The starting design is an 89-residue minibinder modelled against a Csu type fimbrial protein from Collimonas.

Target: MKYTPGYLSNAGVMAFATVAATALAASDKAAVKASVAANCTIVVVGELNFGALDQSSNESTATGSVFYWCTKGTPYTITLDNGENYDAGSAKRQMKQLGGPGLLPYQLSIDKESGIGNGLPVNARAVLSGTIFGHDIRSSVAADYVDNVTVTIEP

Starting binder: SKEFRKAFEEMLKELEKEFGYKIEIEKNFKKYLENMPEEMQEKFKIFMKSVLKEVLEEKKEKGEKEGIRLYMPESGGEEPTIHIPYSEN

Modelled complex:
């Protein structure tokens, strides 16, 4: 009988059964996340904070930074998801009112979408830029709004 | 190791004094520092010092007052939180 080389040599797959008592299916999320980080790591610095919004302005802007590294020579891409409150009809990200139903559209972009890793300790930074248009500010209820956007780096 | 985390936090305190901004780190980031392989530690500290100086210089030039929080995204990407207080005048 022939086995697949290398995979069973660790034999550490005890309790790998997906039976409910093993709860292996419940841990699949962690395994996927570890796989994504094999050759690259992200560190996020700060929130995009627009501060108090000026109803008389044409727009409000904010920036944030994402710091990352990939092993030297590793090609990568960086992507943003649509946040937690995306509106497919208007194709816009939105922030959601804390404790209420209000929504506030905004734009979000990142200045770097791909590259080749240079390895630690070389500085590598991508800048997030957010914009809220004045029309949307004036149409929104007075409140605090939040969104969560996932930044992903893939080798 | 806890020793590296403490050394890293000392670096953060030096930056706070130099630029006048508060720098906070989350529990997951502390755990990441404590579990960092020894061969990465010094390189990572140099990397973070360089990028934090850039951010703090930019904040100071723009006259921003808020500090910085460092997170460690789980498995390659935790989203930043966007928070907007709506308060005008």
């Amino acid at each position: 009988m022939k086995y697949t080389p290398g995979y069973l040599s660790n034999a550490g797959v005890m309790a790998f059964a997906t039976v409910a008592a093993t709860a292996l299916a419940a841990s699949d999320k962690a395994a996927v996340k570890a796989s994504v980080a094999a050759n690259c790591t992200i560190v996020v610095v700060g929130e995009l904070n627009f501060g108090a919004l000026d109803q008389s302005s044409n727009e409000s802007t904010a920036t944030g930074s994402v710091f990352y590294w990939c092993t030297k020579g590793t090609p990568y891409t960086i992507t943003l998801d649509n946040g937690e409150n995306y509106d497919a009809g208007s194709a816009k990200r939105q922030m959601k009112q804390l404790g209420g139903p209000g929504l506030l559209p905004y734009q979000l972009s990142i200045d770097k979408e791909s590259g080749i890793g240079n390895g630690l300790p070389v500085n590598a930074r991508a800048v997030l830029s957010g914009t809220i248009f004045g029309h949307d500010i004036r149409s929104s209820v007075a409140a605090d709004y939040v969104d969560n956007v996932t930044v992903t780096i893939e080798p | 190791s806890k020793e590296f985390r403490k050394a890293f936090e000392e670096m953060l305190k030096e930056l706070e004094k130099e630029f006048g901004y508060k720098i906070e780190i989350e529990k997951n980031f502390k755990k990441y520092l404590e579990n960092m392989p020894e061969e990465m530690q010094e390189k990572f500290k140099i990397f973070m010092k360089s990028v934090l100086k850039e951010v703090l210089e930019e904040k100071k030039e723009k006259g921003e007052k808020e500090g910085i929080r460092l997170y460690m995204p789980e498995s390659g990407g935790e989203e930043p939180t966007i928070h907007i207080p709506y308060s005008e005048n």

The binder's helix 3 lies across the target's V43, F67 and L120 to R125. A loop follows target residues I42 to G46, and a strand reaches L48, F50 and V146. All structures and binding effects here are computed, and none is measured. Each round swaps binder residues in the incumbent, the best design so far.

Binder P73 touches target I42, while binder E79 touches target T150 and lies near the like-charged target E84. Do P73T and E79L together leave the target bound more firmly? No, about as firmly, the prediction says. T73 keeps I42, and L79 only grazes the target. Removing a repulsion and loosening a contact may cancel out.

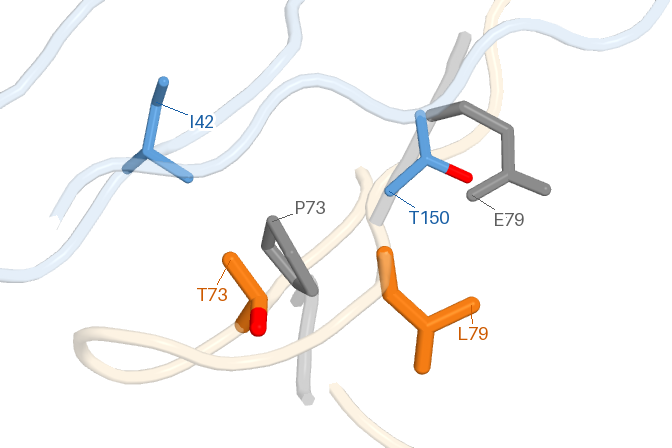
P73T and E79L beside target I42 and T150, with old side chains gray, new ones orange and target residues blue. Only one of the repeated predictions is pictured each time, with dashes for its possible hydrogen bonds; the discussion ignores those that don't recur across predictions.

Binder F44, in helix 3, rests against target V43 and L120. Would F44Q make binding worse or better? Worse, by prediction. The variant has no reliable placement. This pose may depend on nonpolar contact that glutamine supplies poorly.

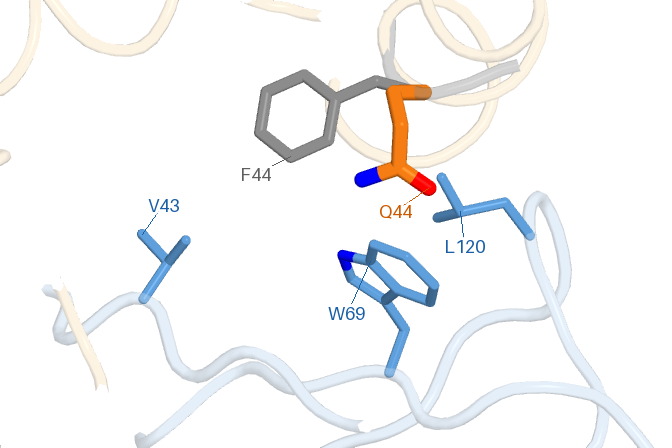
F44Q with target V43, W69 and L120.

The binder's loop residues E66 and E88 skim target N49 and L53, respectively. Does pairing E66R with E88D do anything to binding? Yes, it strengthens predicted binding, and both swaps are kept. R66 and D88 touch the target only lightly, but binder H83 gains a hydrogen bond to target N148 and binder P85 meets target E47. The strand may sit better, though neither swap can be credited alone.

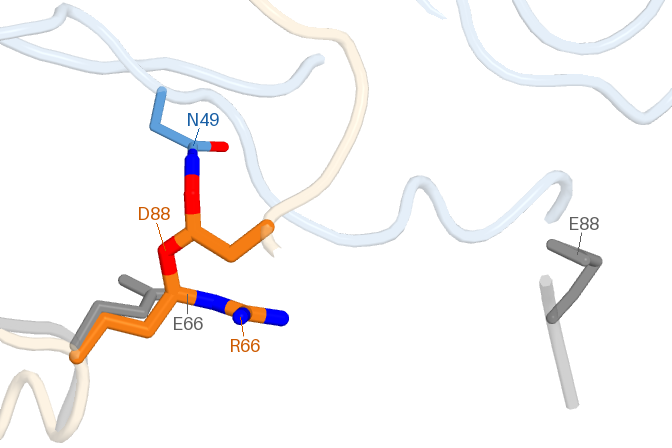
E66R and E88D near target N49.

Binder V51 contacts target F67 and N123 from helix 3, and binder D88 brushes target N49 and G51. Does a variant with V51I and D88E at least match the incumbent? No, it is predicted to fall short, and its pose is uncertain. Isoleucine may crowd the site, but restoring glutamate at 88 could also contribute.

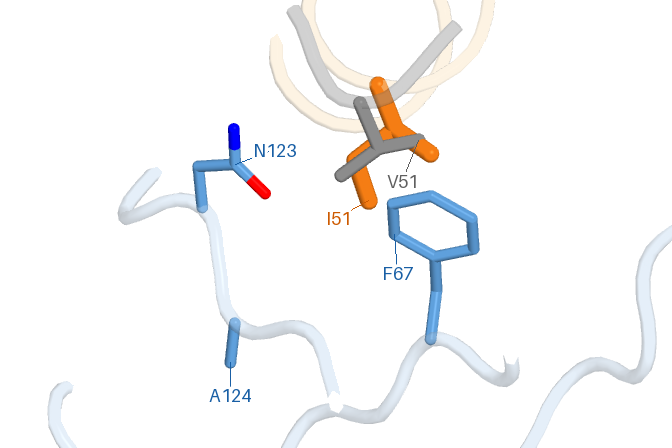
V51I with target F67, N123 and A124.

Binder L70, in the loop, lightly touches target V44 and V45. What would you expect from L70P? Expect stronger binding, probably, so this becomes the incumbent. P70 touches the same pair just as lightly, while binder P73 gains target T41 and binder M40 gains target L120. Proline restricts the backbone and may hold the loop in a useful shape.

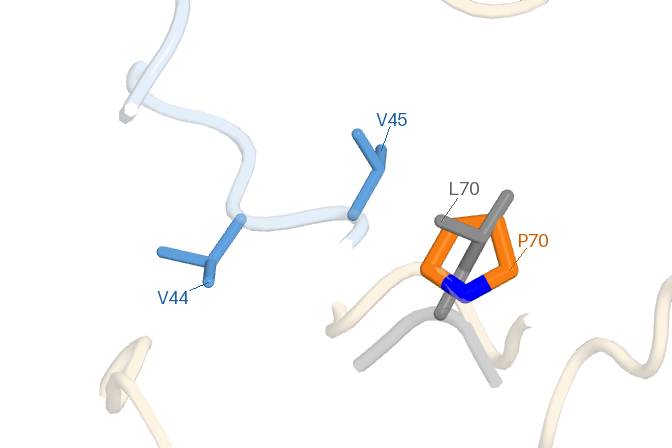
L70P beside target V44 and V45.

Binder K43, in helix 3, lies against target L120 and P121. Assume K43D is introduced: is binding predicted to drop? No, it stays about level, and K43 remains. Aspartate touches the same residues. Both are uncharged, which may explain why reversing the charge matters little.

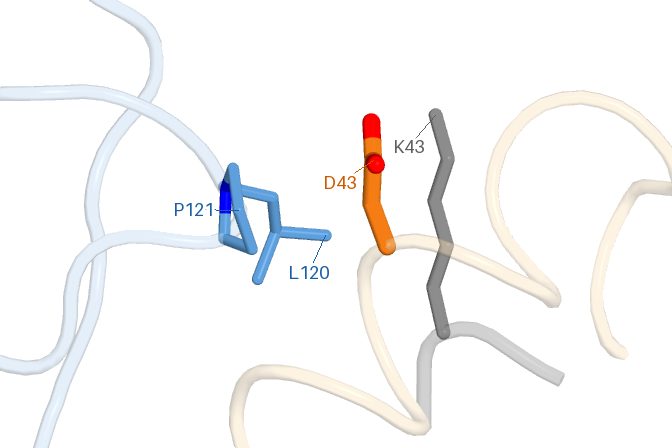
K43D with target L120 and P121.

In the incumbent, binder F44 touches target L120 but no longer V43. Does F44K leave the target held more firmly? No, the modelled hold is about the same, and F44 stays. K44 still reaches L120, perhaps through its hydrocarbon stem, which is longer than glutamine's. The surrounding design has also changed since F44Q, so the two are not directly comparable.

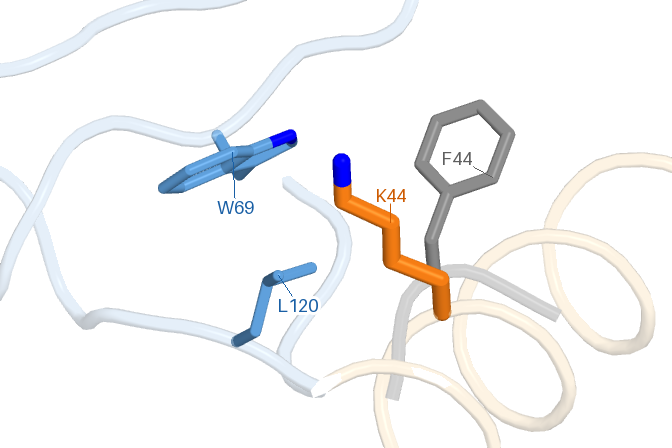
F44K with target W69 and L120.

Binder S87, just past the strand, shares a backbone hydrogen bond with target G51. Would S87T make the binder worse or better? Neither, in the prediction, so serine stays. T87 hydrogen-bonds to target D144 instead, plausibly an even trade.

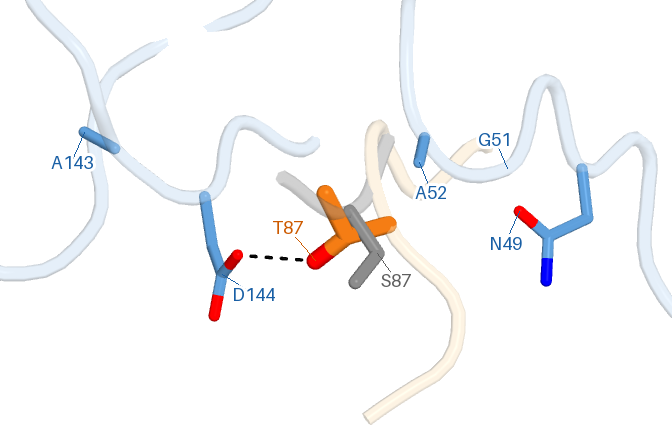
S87T among target N49, G51, A52, A143 and D144.

Binder V51 sits against target F67 and N123, and the binder's loop residue R69 grazes target V44. Does combining V51M and R69I affect binding? Yes, predicted binding weakens greatly, with no dependable pose. A larger residue at 51 again accompanies a loss, which suggests crowding, although R69I may share the blame.

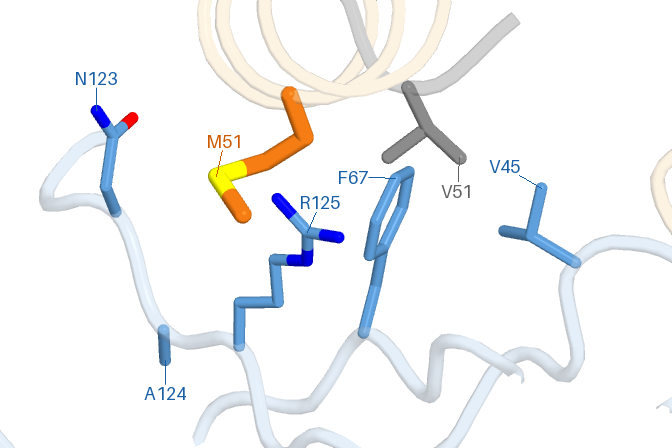
V51M with target V45, F67, N123 and R125.

Binder L15, in helix 1, makes no lasting contact with the target. Is the L15F variant at least as good as the incumbent? Yes, it is predicted to surpass it, and it takes over. F15 also stays off the target, and the small contact changes elsewhere do not explain the gain. The ring might improve the binder's internal packing.

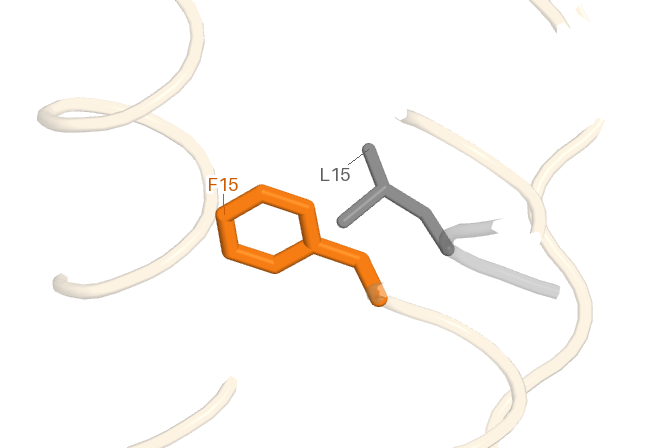
L15F, with no target residue near enough to draw.

Binder I84, on the strand, nestles among target L48, F50, Y106 and V149, with a backbone hydrogen bond to target D147. What should follow from I84T? Expect roughly unchanged binding, so I84 is retained. The pose shifts, T84 touches target F50 and M95, and binder E54 gains a hydrogen bond to target N123. The rearrangement may offset the lost hydrophobic contact.

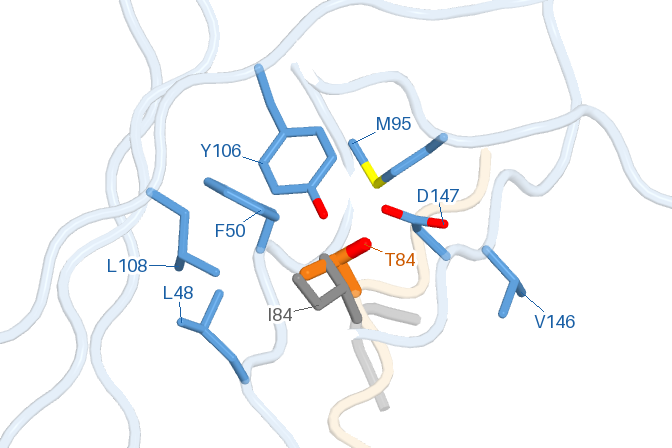
I84T among target L48, F50, M95, Y106 and D147.

Binder V51 now touches target V45, F67 and N123. With V51T, is binding predicted to drop? No, it is predicted to rise, and the swap is carried forward. T51 meets target V44 and F67. Binder E54 gains a hydrogen bond to target N123 while losing its salt bridge to target R125, and binder E58 bonds to target S65. Threonine is about valine's size but more polar, which may suit a tight spot bordering polar residues.

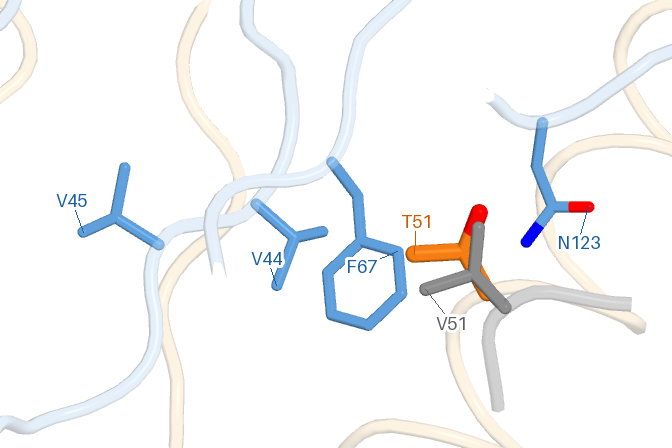
V51T with target V44, V45, F67 and N123.

Binder S87 now just brushes target G51, A52 and D144. Does S87T give a firmer hold in this setting? No, the computed hold is again about as firm, and S87 stays. T87 leans on D144 with nothing else changing, so the added methyl seems to contribute little.

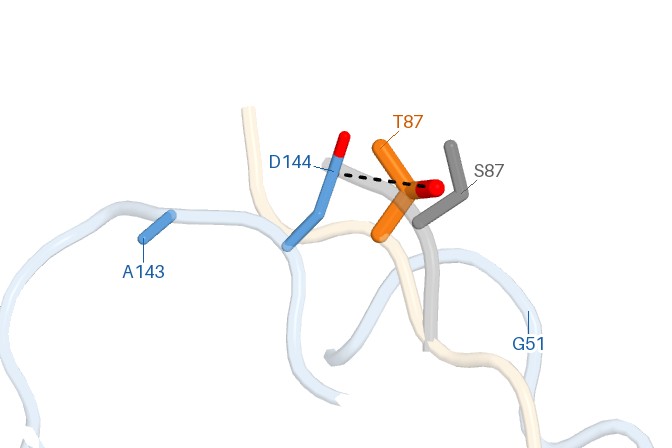
S87T near target G51, A143 and D144.

Binder V55, in helix 3, presses against target V44 and F67. Would V55T be worse or better? Far worse, the model predicts, and the variant cannot be placed with confidence. Since the shape barely changes, the likely cost is a hydroxyl against nonpolar side chains. A swap that helps at 51 need not help one helical turn away.

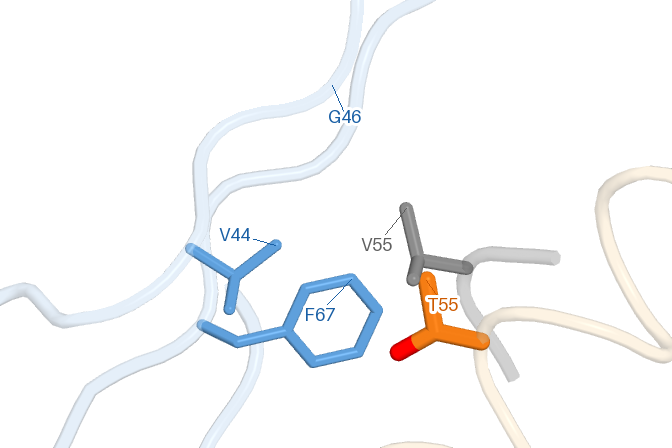
V55T with target V44, G46 and F67.

Binder T81, on the strand, contacts target N148 and V149. Does T81S do anything to binding? Yes, it weakens it in the prediction. S81 only skims these residues, and binder T51 and V55 both lose target V44. Threonine's branched side chain favors strands, so it may steady this segment as well as fill space.

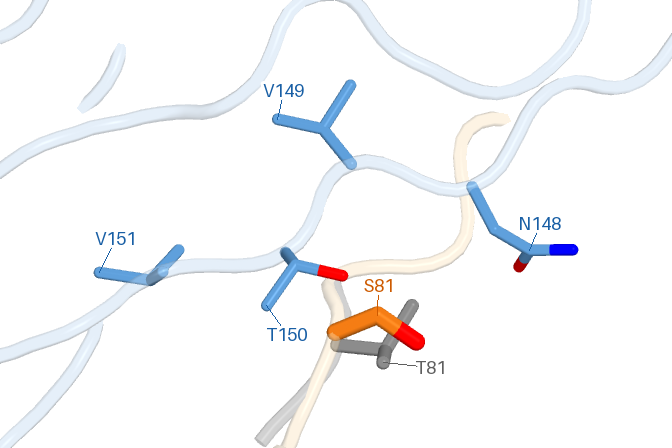
T81S beside target N148 to V151.

Binder K62, late in helix 3, hydrogen-bonds to the backbone of target T63. Does K62E keep pace with the incumbent? No, its predicted binding falls far short. The binder adopts a different pose, with E62 making no stable target contact. Glutamate cannot donate a hydrogen bond as lysine does, so an anchor is probably lost.

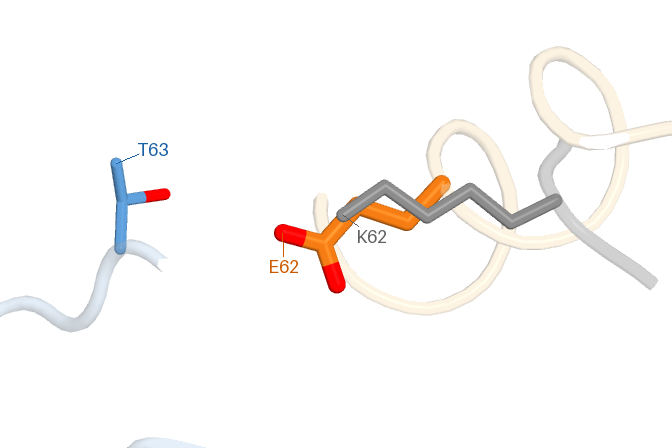
K62E near target T63.

Binder I46, in helix 3, rests on target P121. What would you expect of I46Y? Expect little change in binding, which leaves I46 in place. Y46 touches the same proline, and binder D88 gains a backbone bond to target A143. The ring finds no further partner, so its bulk apparently adds little.

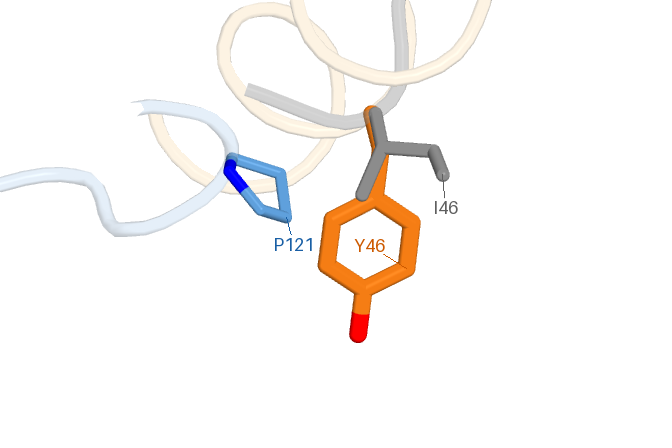
I46Y beside target P121.

Binder E58, in helix 3, hydrogen-bonds to target S65 and forms a salt bridge with target R125. Assume E58K is made: is binding predicted to drop? Yes, steeply, and no trustworthy pose emerges. Lysine would put a positive charge beside R125, probably turning attraction into repulsion.

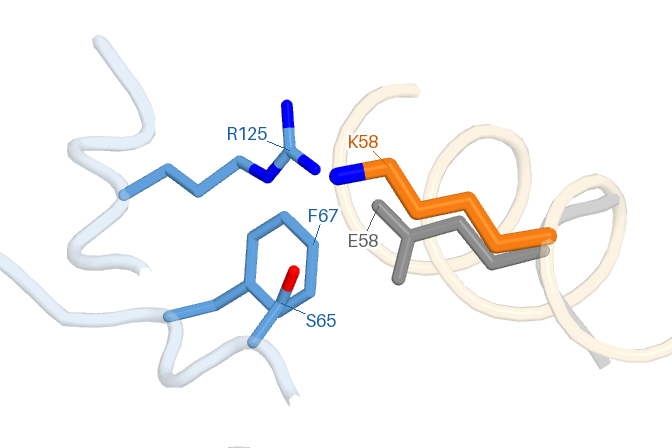
E58K with target S65, F67 and R125.

The best design overall carries L15F, V51T, E66R, L70P and E88D. It is predicted to bind far better than the start, with a confidently modelled interface.

Final binder: SKEFRKAFEEMLKEFEKEFGYKIEIEKNFKKYLENMPEEMQEKFKIFMKSTLKEVLEEKKEKGEKRGIRPYMPESGGEEPTIHIPYSDN

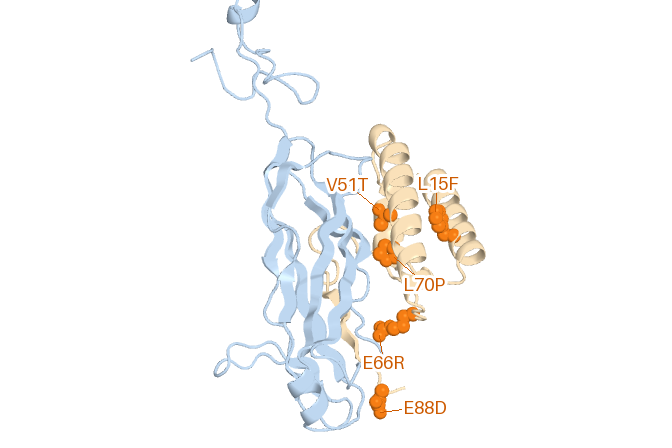
The final complex, with the target pale blue, the binder pale orange and side chains changed from the start as orange spheres.

Along helix 3, the predictions favor a compact threonine at binder 51 and nonpolar valine at 55, both against target V44 and F67. They also favor an acid at binder 58 for target S65 and R125, and a lysine at 62 for the backbone of target T63. Binder F47 spreads over target Y68, W69, L120 and P121, though it is never varied. Binder positions 43, 46 and 87 appear more forgiving, while 44 gives mixed results.

Beyond the helix, the predictions favor proline at binder 70 and threonine at 81. Binder residues 80 to 86 form backbone hydrogen bonds with target Y145 to V151 and with L48 and F50, placing binder I82 and I84 among hydrophobic side chains, although 84 tolerates threonine in a shifted pose. The favored design also has F15 away from the interface and the jointly introduced R66 and D88, with R66 ending up in a salt bridge to target E47. The predictions argue against a hydroxyl at binder 55, serine at 81, reversed charges at 58 or 62 and, less certainly, extra bulk at 51.